Side-chain changes in a minibinder against a bacterial nucleotidyltransferase domain

The target was a bacterial protein containing a polymerase beta nucleotidyltransferase domain, and the starting design was an 86-residue helical minibinder.

Target sequence: MDYTHTDGLTDKDRQQIREVFASFPQVKQAILYGSRALGRYHSGSDIDLTLILNKGSMLDLTALNQISEALDDLLLPYEIDLSIFEDIDNAELKEHINRVGVIFYN

Starting binder: SELRELRREIRRLMERAYRFERAEKKIAHRIYREMLAEVPDDDEDALAEIKKIFQELMEIVREEYREKMQILEDLEKEVIEALRRQ

A model of the two together, with the target as the first chain:
């Protein structure tokens, strides 16, 4: 994904996270939002990512946890907060993501 | 039916187990960042030791979650089997 570097991640960390998503065929896109998408982060800020799934794909709690465990194995000093966009109940959050979200993985 | 309600309760416990694991992981990440802040960036031995401690803590959290989920999945299988007999 080509975008202005505003998320505070190294190129190595960004690539490692993208490789995790590439290993799960259910994932079509990951969208970055929150403080790192806005350039308002500090070094300990979470990485807020929400997943868009391929048509007809589903991620149950087990599969979502497997993705989280793979991300945890990268030993990054910040947490990756992972959700599925279609499962978000909060309309204001969905509107926020639509407005400020940037494609992190495609 | 009472069996369908029981299945919904088992799934509710699965969701609670997932949320509990996420909460414990947040605490583990905070501890990790605090430990990293106490050592120089070029102290490779200290950094490796901190990463090892973090990995061990995360493995405990994962094992607890996996054990809970295995029990709940086995119980759900029994409920699904009983529903098929109806």
């Amino acid at each position: 994904m080509d975008y202005t570097h505003t998320d505070g991640l190294t190129d190595k960390d960004r690539q490692q996270i993208r490789e995790v998503f590439a290993s799960f065929p259910q994932v079509k896109q990951a969208i970055l939002y929150g403080s790192r998408a806005l350039g308002r982060y500090h070094s300990g800020s979470d990485i807020d990512l929400t997943l868009i799934l391929n048509k007809g794909s589903m991620l149950d709690l087990t599969a979502l946890n497997q993705i989280s465990e793979a991300l945890d194995d990268l030993l990054l000093p910040y947490e990756i907060d992972l959700s599925i966009f279609e499962d978000i109940d909060n309309a204001e959050l969905k509107e926020h993501i639509n407005r400020v979200g940037v494609i992190f993985y495609n | 039916s009472e069996l369908r309600e029981l299945r919904r309760e088992i799934r509710r416990l699965m969701e609670r187990a997932y949320r509990f694991e996420r909460a414990e992981k947040k605490i583990a990440h905070r501890i990790y960042r605090e430990m990293l802040a106490e050592v120089p960036d070029d102290d490779e031995d200290a950094l490796a030791e901190i990463k090892k401690i973090f990995q061990e803590l995360m493995e405990i959290v994962r094992e607890e979650y996996r054990e809970k989920m295995q029990i709940l999945e086995d119980l759900e299988k029994e409920v699904i089997e009983a529903l098929r007999r109806q």

The site on the target ran along a helical stretch (L61, T62, L64, N65, S68, E69, D72, D73), through a loop (L75 to E79) and onto a strand (D81, L82), with G44 and D46 in another loop. All structures and binding effects here were computed rather than measured, and could be mistaken. Every change was made in the binder, and each candidate was compared with the parent sequence, meaning the best design up to that point.

1. R7→Y gave a binder predicted to be on par with the parent sequence. Neither side chain at this first-helix position made steady contact with the target. Binder K26 picked up a salt bridge to target D81, with no evident benefit.

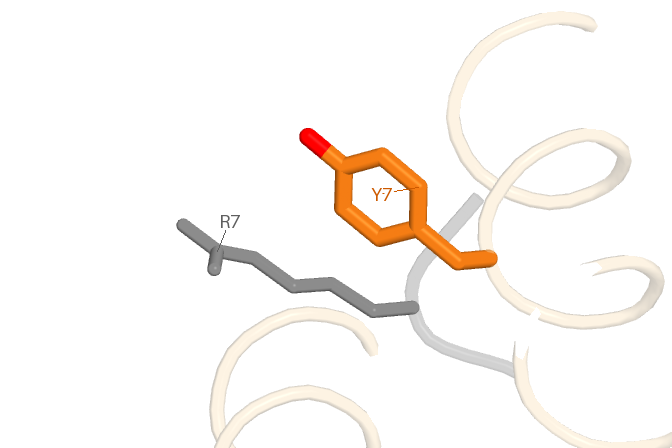
R7→Y in close-up, with the old side chain gray and the new one orange; target residues, blue in these views, are too distant to appear here. These views use one predicted model apiece and draw its polar contacts as dashes; some don't hold up in repeat predictions, and the text doesn't count them.

2. With E21→D + K26→L + Y32→H, the binder was expected to bind far less strongly. D21 gained a hydrogen bond to target N65, but L26 could not keep the lysine's salt bridge to target D46. The smaller H32 only grazed the target loop, where tyrosine had hydrogen-bonded to the L75 backbone and rested against L76 and P77. Those losses plausibly outweighed the new polar contacts, though the changes could not be separated.

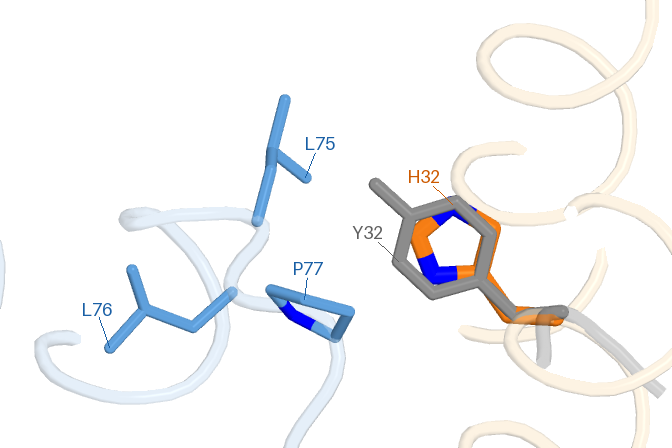
Y32→H beside target L75, L76 and P77.

3. Put simply, L36→N made the modeled binder stick less tightly. The first-helix leucine had only brushed target P77, and asparagine made no steady contact. So small a loss hardly explained the result; asparagine's poor fit in helices may have contributed.

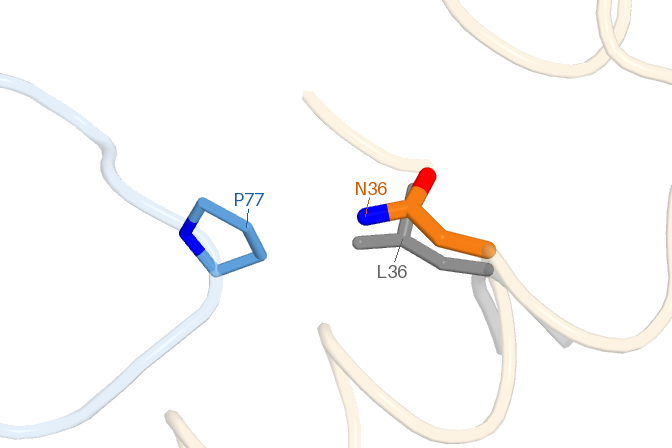
L36→N near target P77.

4. The modeled complex suggested that R22→Q + F54→T + Y65→K loosened binding. Neutral Q22 gave up the salt bridge to target D81, and T54, on the second helix, scarcely reached target L75, which phenylalanine had packed against. K65 hydrogen-bonded to target N65 in place of the ring's packing, while binder Y18 lost contact with target L64. Any of these could have mattered.

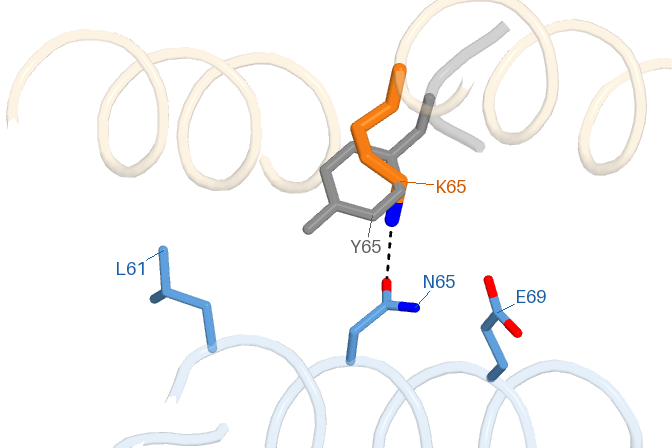
Y65→K with target L61, N65 and E69.

5. E21→H + H29→R + M58→V likely left binding where it was. H21 replaced a like-charge approach to target E69 with a hydrogen bond to target N65. R29 kept histidine's packing on target Y78 and E79, adding P77, salt bridges to D72 and E79, and a hydrogen bond to the L76 backbone. The shorter V58, however, nearly lost methionine's contact with target D72. Gains and losses may have canceled, or the new bonds may have been worth little.

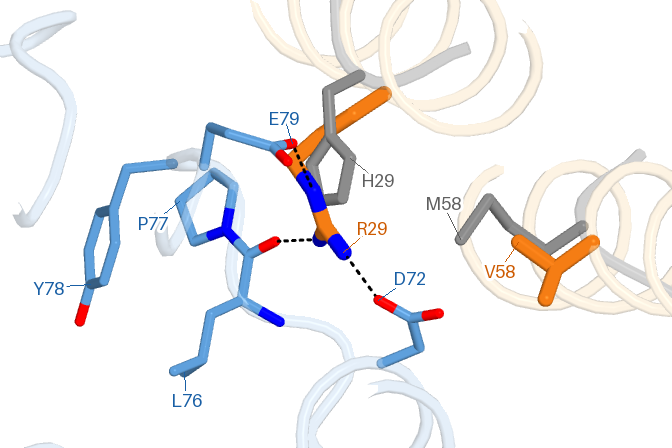
H29→R + M58→V with target D72 and L76 through E79.

6. After Y32→F + R62→A + E73→W, the binder was predicted to bind less strongly. Lacking the hydroxyl, F32 lost the hydrogen bond to the target's L75 backbone and kept only its packing on P77. A62 gave up arginine's salt bridge to target D73 and its backbone hydrogen bond and packing at E69. W73 made no steady contact, where glutamate had skimmed target T62. The lost polar anchors seemed the likeliest cause.

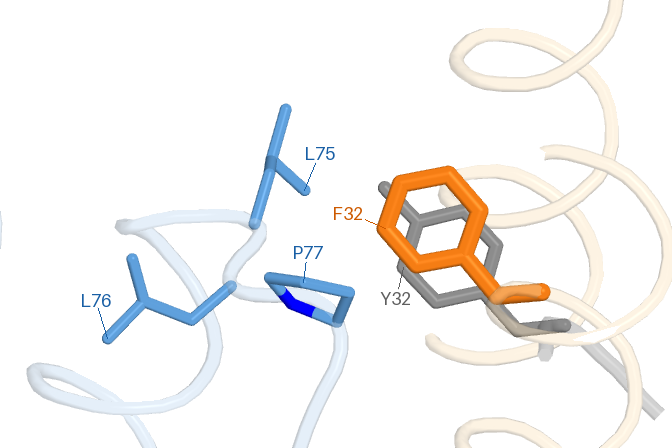
Y32→F against target L75, L76 and P77.

7. E15→Y + E21→S + Y65→S made the binder stick about as before in the prediction. Y15 lay against target L61, as glutamate had. S21 removed the negative charge near target E69, and S65 kept only a faint contact with target N65. New bonds appeared elsewhere, including one from binder Y18 to target S68, and may have offset the lost ring.

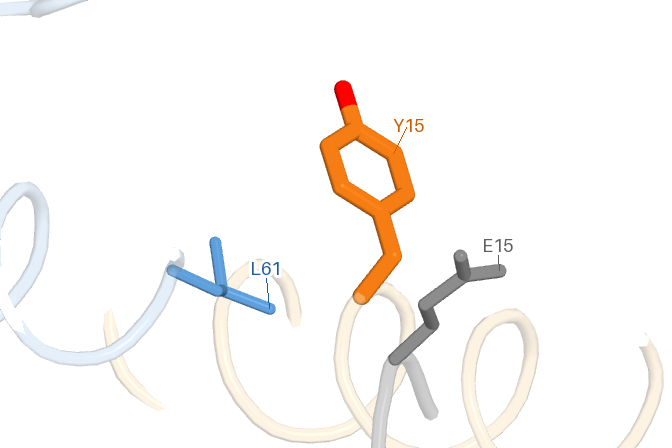
E15→Y next to target L61.

8. Modeling suggested that R22→K made no real difference to binding. Lysine preserved the salt bridge to target D81, so either long, positive side chain appeared adequate at this first-helix position.

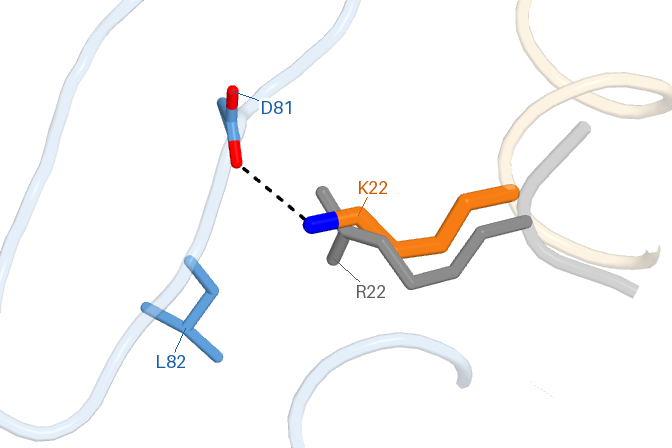
R22→K with target D81 and L82.

9. E21→V + L36→M + F54→W likely made a poorer binder than the parent sequence. Neither V21 nor M36 contacted the target steadily, and binder R33 lost its packing on target P77. Despite its larger ring, W54 only grazed target D72 and L75, hinting that shape mattered more than bulk beside that leucine.

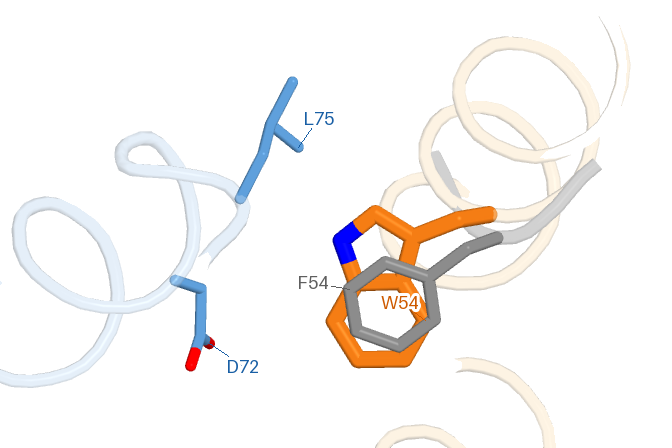
F54→W near target D72 and L75.

10. With H29→Y, the binder was expected to bind far more strongly. Tyrosine kept histidine's packing on target Y78 and E79, and also reached target D72, packing against it and forming a hydrogen bond. Its longer, rigid side chain probably suited the span between the target's helix and loop, with a hydroxyl to donate to the carboxylate. Binder Y18 and K25 lost packing on target L64 and D72, respectively, yet this lone change carried the gain. It became part of the parent sequence.

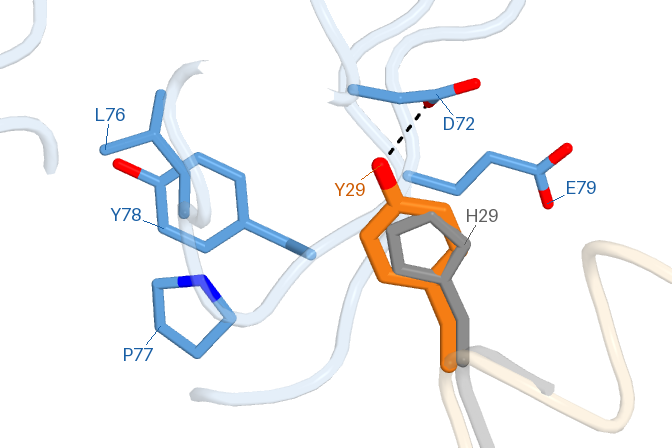
H29→Y with target D72 and L76 through E79.

11. L13→A + K26→R + Y65→F made the modeled binder stick more tightly. Position 13 had no steady target contact before or after. R26 held the same salt bridges to target D46 and E79 that lysine made in the parent sequence, and F65 packed on target N65 as tyrosine had. The contacts therefore did not explain the gain, and no single change could be credited. All three were carried forward alongside Y29.

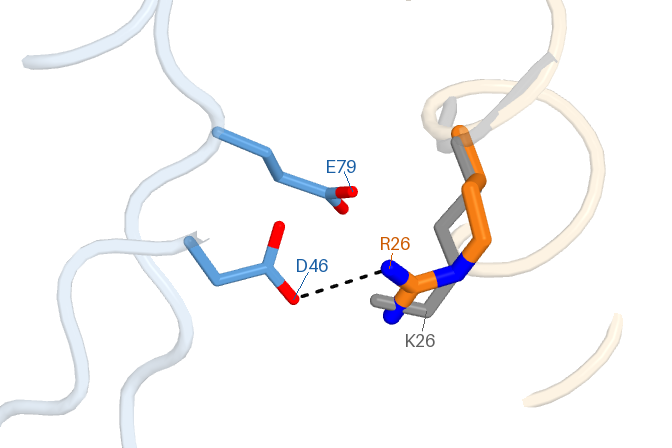
K26→R with target D46 and E79.

12. The computed complex indicated that E21→R + F54→L + E73→N loosened binding greatly. R21 removed the like-charge pairing with target E69 and hydrogen-bonded to target N65, while L54 still packed on target L75. N73 lost the hydrogen bond that glutamate made to target T62 in this parent sequence. That loss and the smaller side chain at 54 were possible causes, but the contacts did not account for so large a drop.

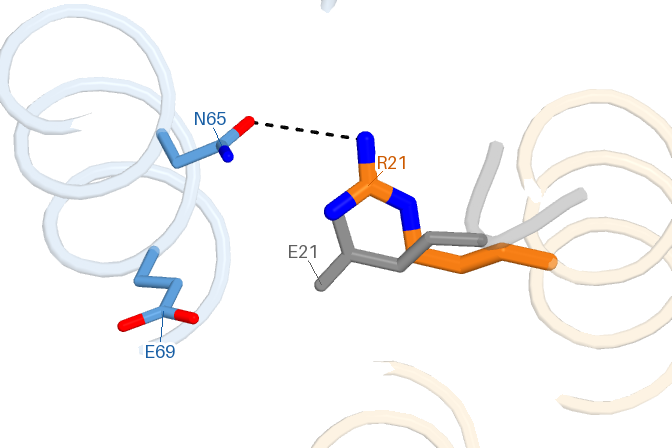
E21→R beside target N65 and E69.

13. Y29→N + R33→M + F54→V likely produced a far poorer binder. N29 hydrogen-bonded to target E79 and the Y78 backbone, but lost the ring's packing and its link to D72. M33 packed on target P77 and E79, without arginine's contact with G44 or its hydrogen bond to the P77 backbone. V54 hardly reached target L75, and binder R22 lost its bridge to target D81. The grip on the loop probably suffered from several sides.

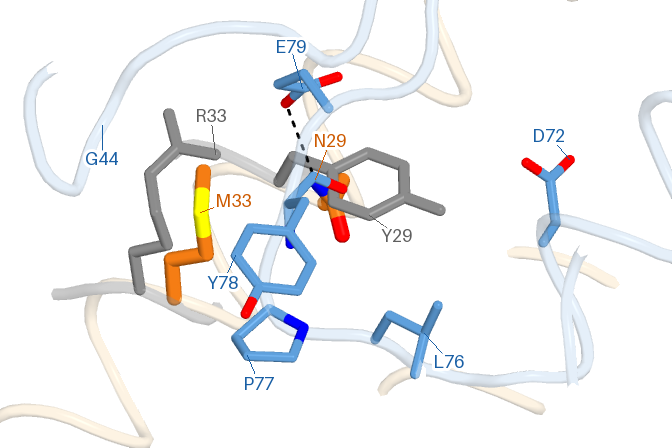
Y29→N + R33→M with target G44, D72 and L76 through E79.

14. Given R33→K + F54→L + R62→P, the binder was predicted to bind far less strongly. The complex could not be modeled with confidence, so the new contacts were unknown. In the parent sequence, R33 had met target G44 and P77, F54 had met L75, and R62 had met E69 and D73. Proline lacks both arginine's charge and the backbone NH a helix needs, making it a reasonable but unproven suspect.

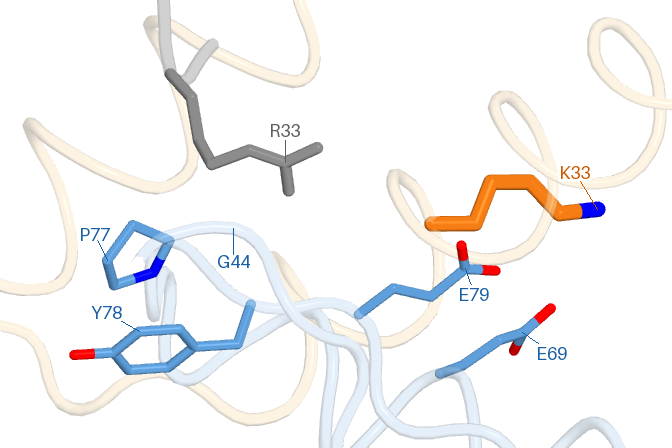
R33→K, with the variant laid onto the parent sequence's pose, shown with target G44, E69, P77, Y78 and E79.

15. In short, Y29→M + F65→M + R66→Y made the modeled binder stick far less tightly. M29 packed on target P77 and Y78 but lost D72 and E79, and M65 only brushed target N65 and E69. Y66 replaced a salt bridge to target E69 with a hydrogen bond and packing. As in candidate 13, losing the tyrosine's link to D72 was a plausible contributor, though it was not isolated.

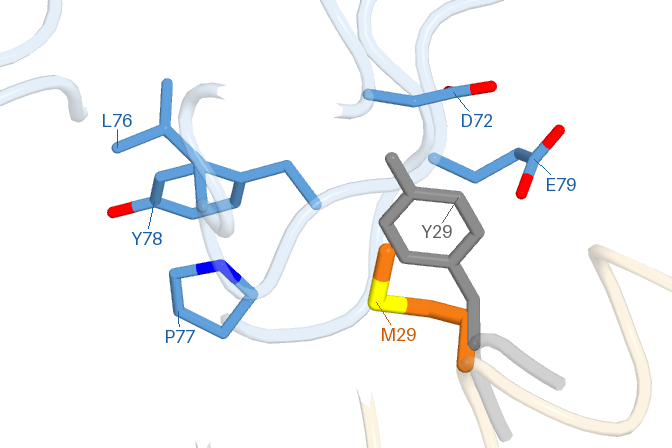
Y29→M with target D72 and L76 through E79.

16. The model suggested that Y18→I + E21→G + R62→L loosened binding considerably. I18 kept the contact with target L61 but lost N65. G21 made no steady contact, and glycine tends to destabilize helices. L62 still packed on target E69, but could neither hydrogen-bond to its backbone nor pair with D73. Binder R22 and E73 also lost their bonds to target D81 and T62, so the damage appeared widely spread.

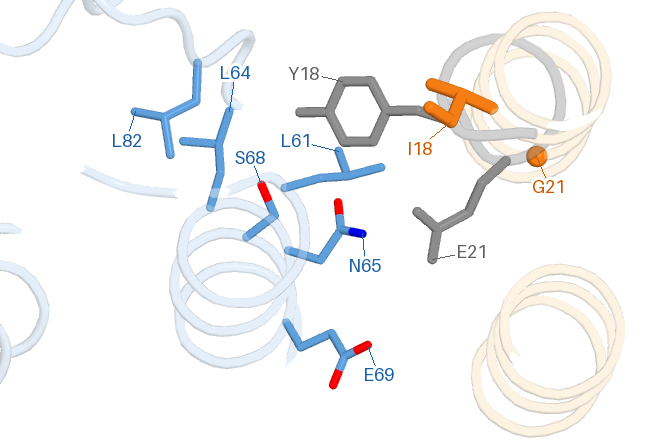
Y18→I + E21→G with target L61, L64, N65, S68, E69 and L82.

The best design overall was candidate 11, carrying L13→A + K26→R + H29→Y + Y65→F. It was predicted to bind far better than the starting design, and its interface was modeled with confidence.

Final binder: SELRELRREIRRAMERAYRFERAEKRIAYRIYREMLAEVPDDDEDALAEIKKIFQELMEIVREEFREKMQILEDLEKEVIEALRRQ

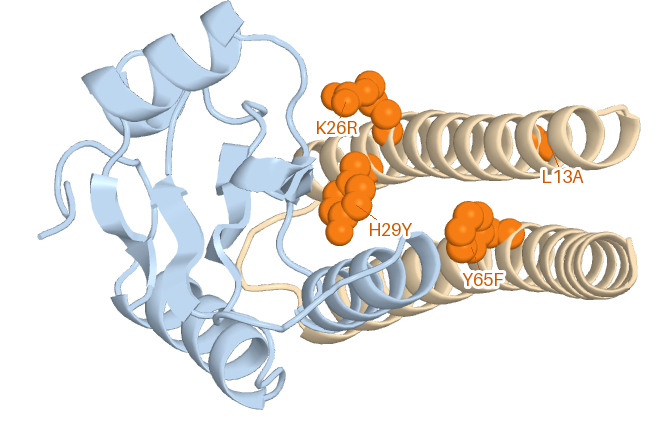
The whole final complex, with the target pale blue, the binder pale orange and the side chains that differ from the start as orange spheres.

For this target, the predictions most clearly favored tyrosine at binder position 29, hydrogen-bonding to target D72 while packing on Y78 and E79. They also favored keeping positive side chains opposite the target's acidic residues: arginine or lysine at 22 for D81, K25 for D72, R26 for D46 and E79, R62 for E69 and D73, and R66 for E69. The target's L75 to P77 segment appeared to suit binder Y32, R33 and F54, which combined packing with hydrogen bonds to its backbone. Binder Y18 and F65 covered target L61 and N65, although a candidate with serine at 65 held level. Most of these preferences came from combined changes and were less certain than the one at 29.

The predictions argued against asparagine at binder position 36 and, more tentatively, against replacing Y29, Y32, F54 or R62, or putting proline or glycine into the helices. No candidate that altered binder E21 improved, despite its closeness to the like charge of target E69, and extra polar contacts alone did not guarantee stronger predicted binding.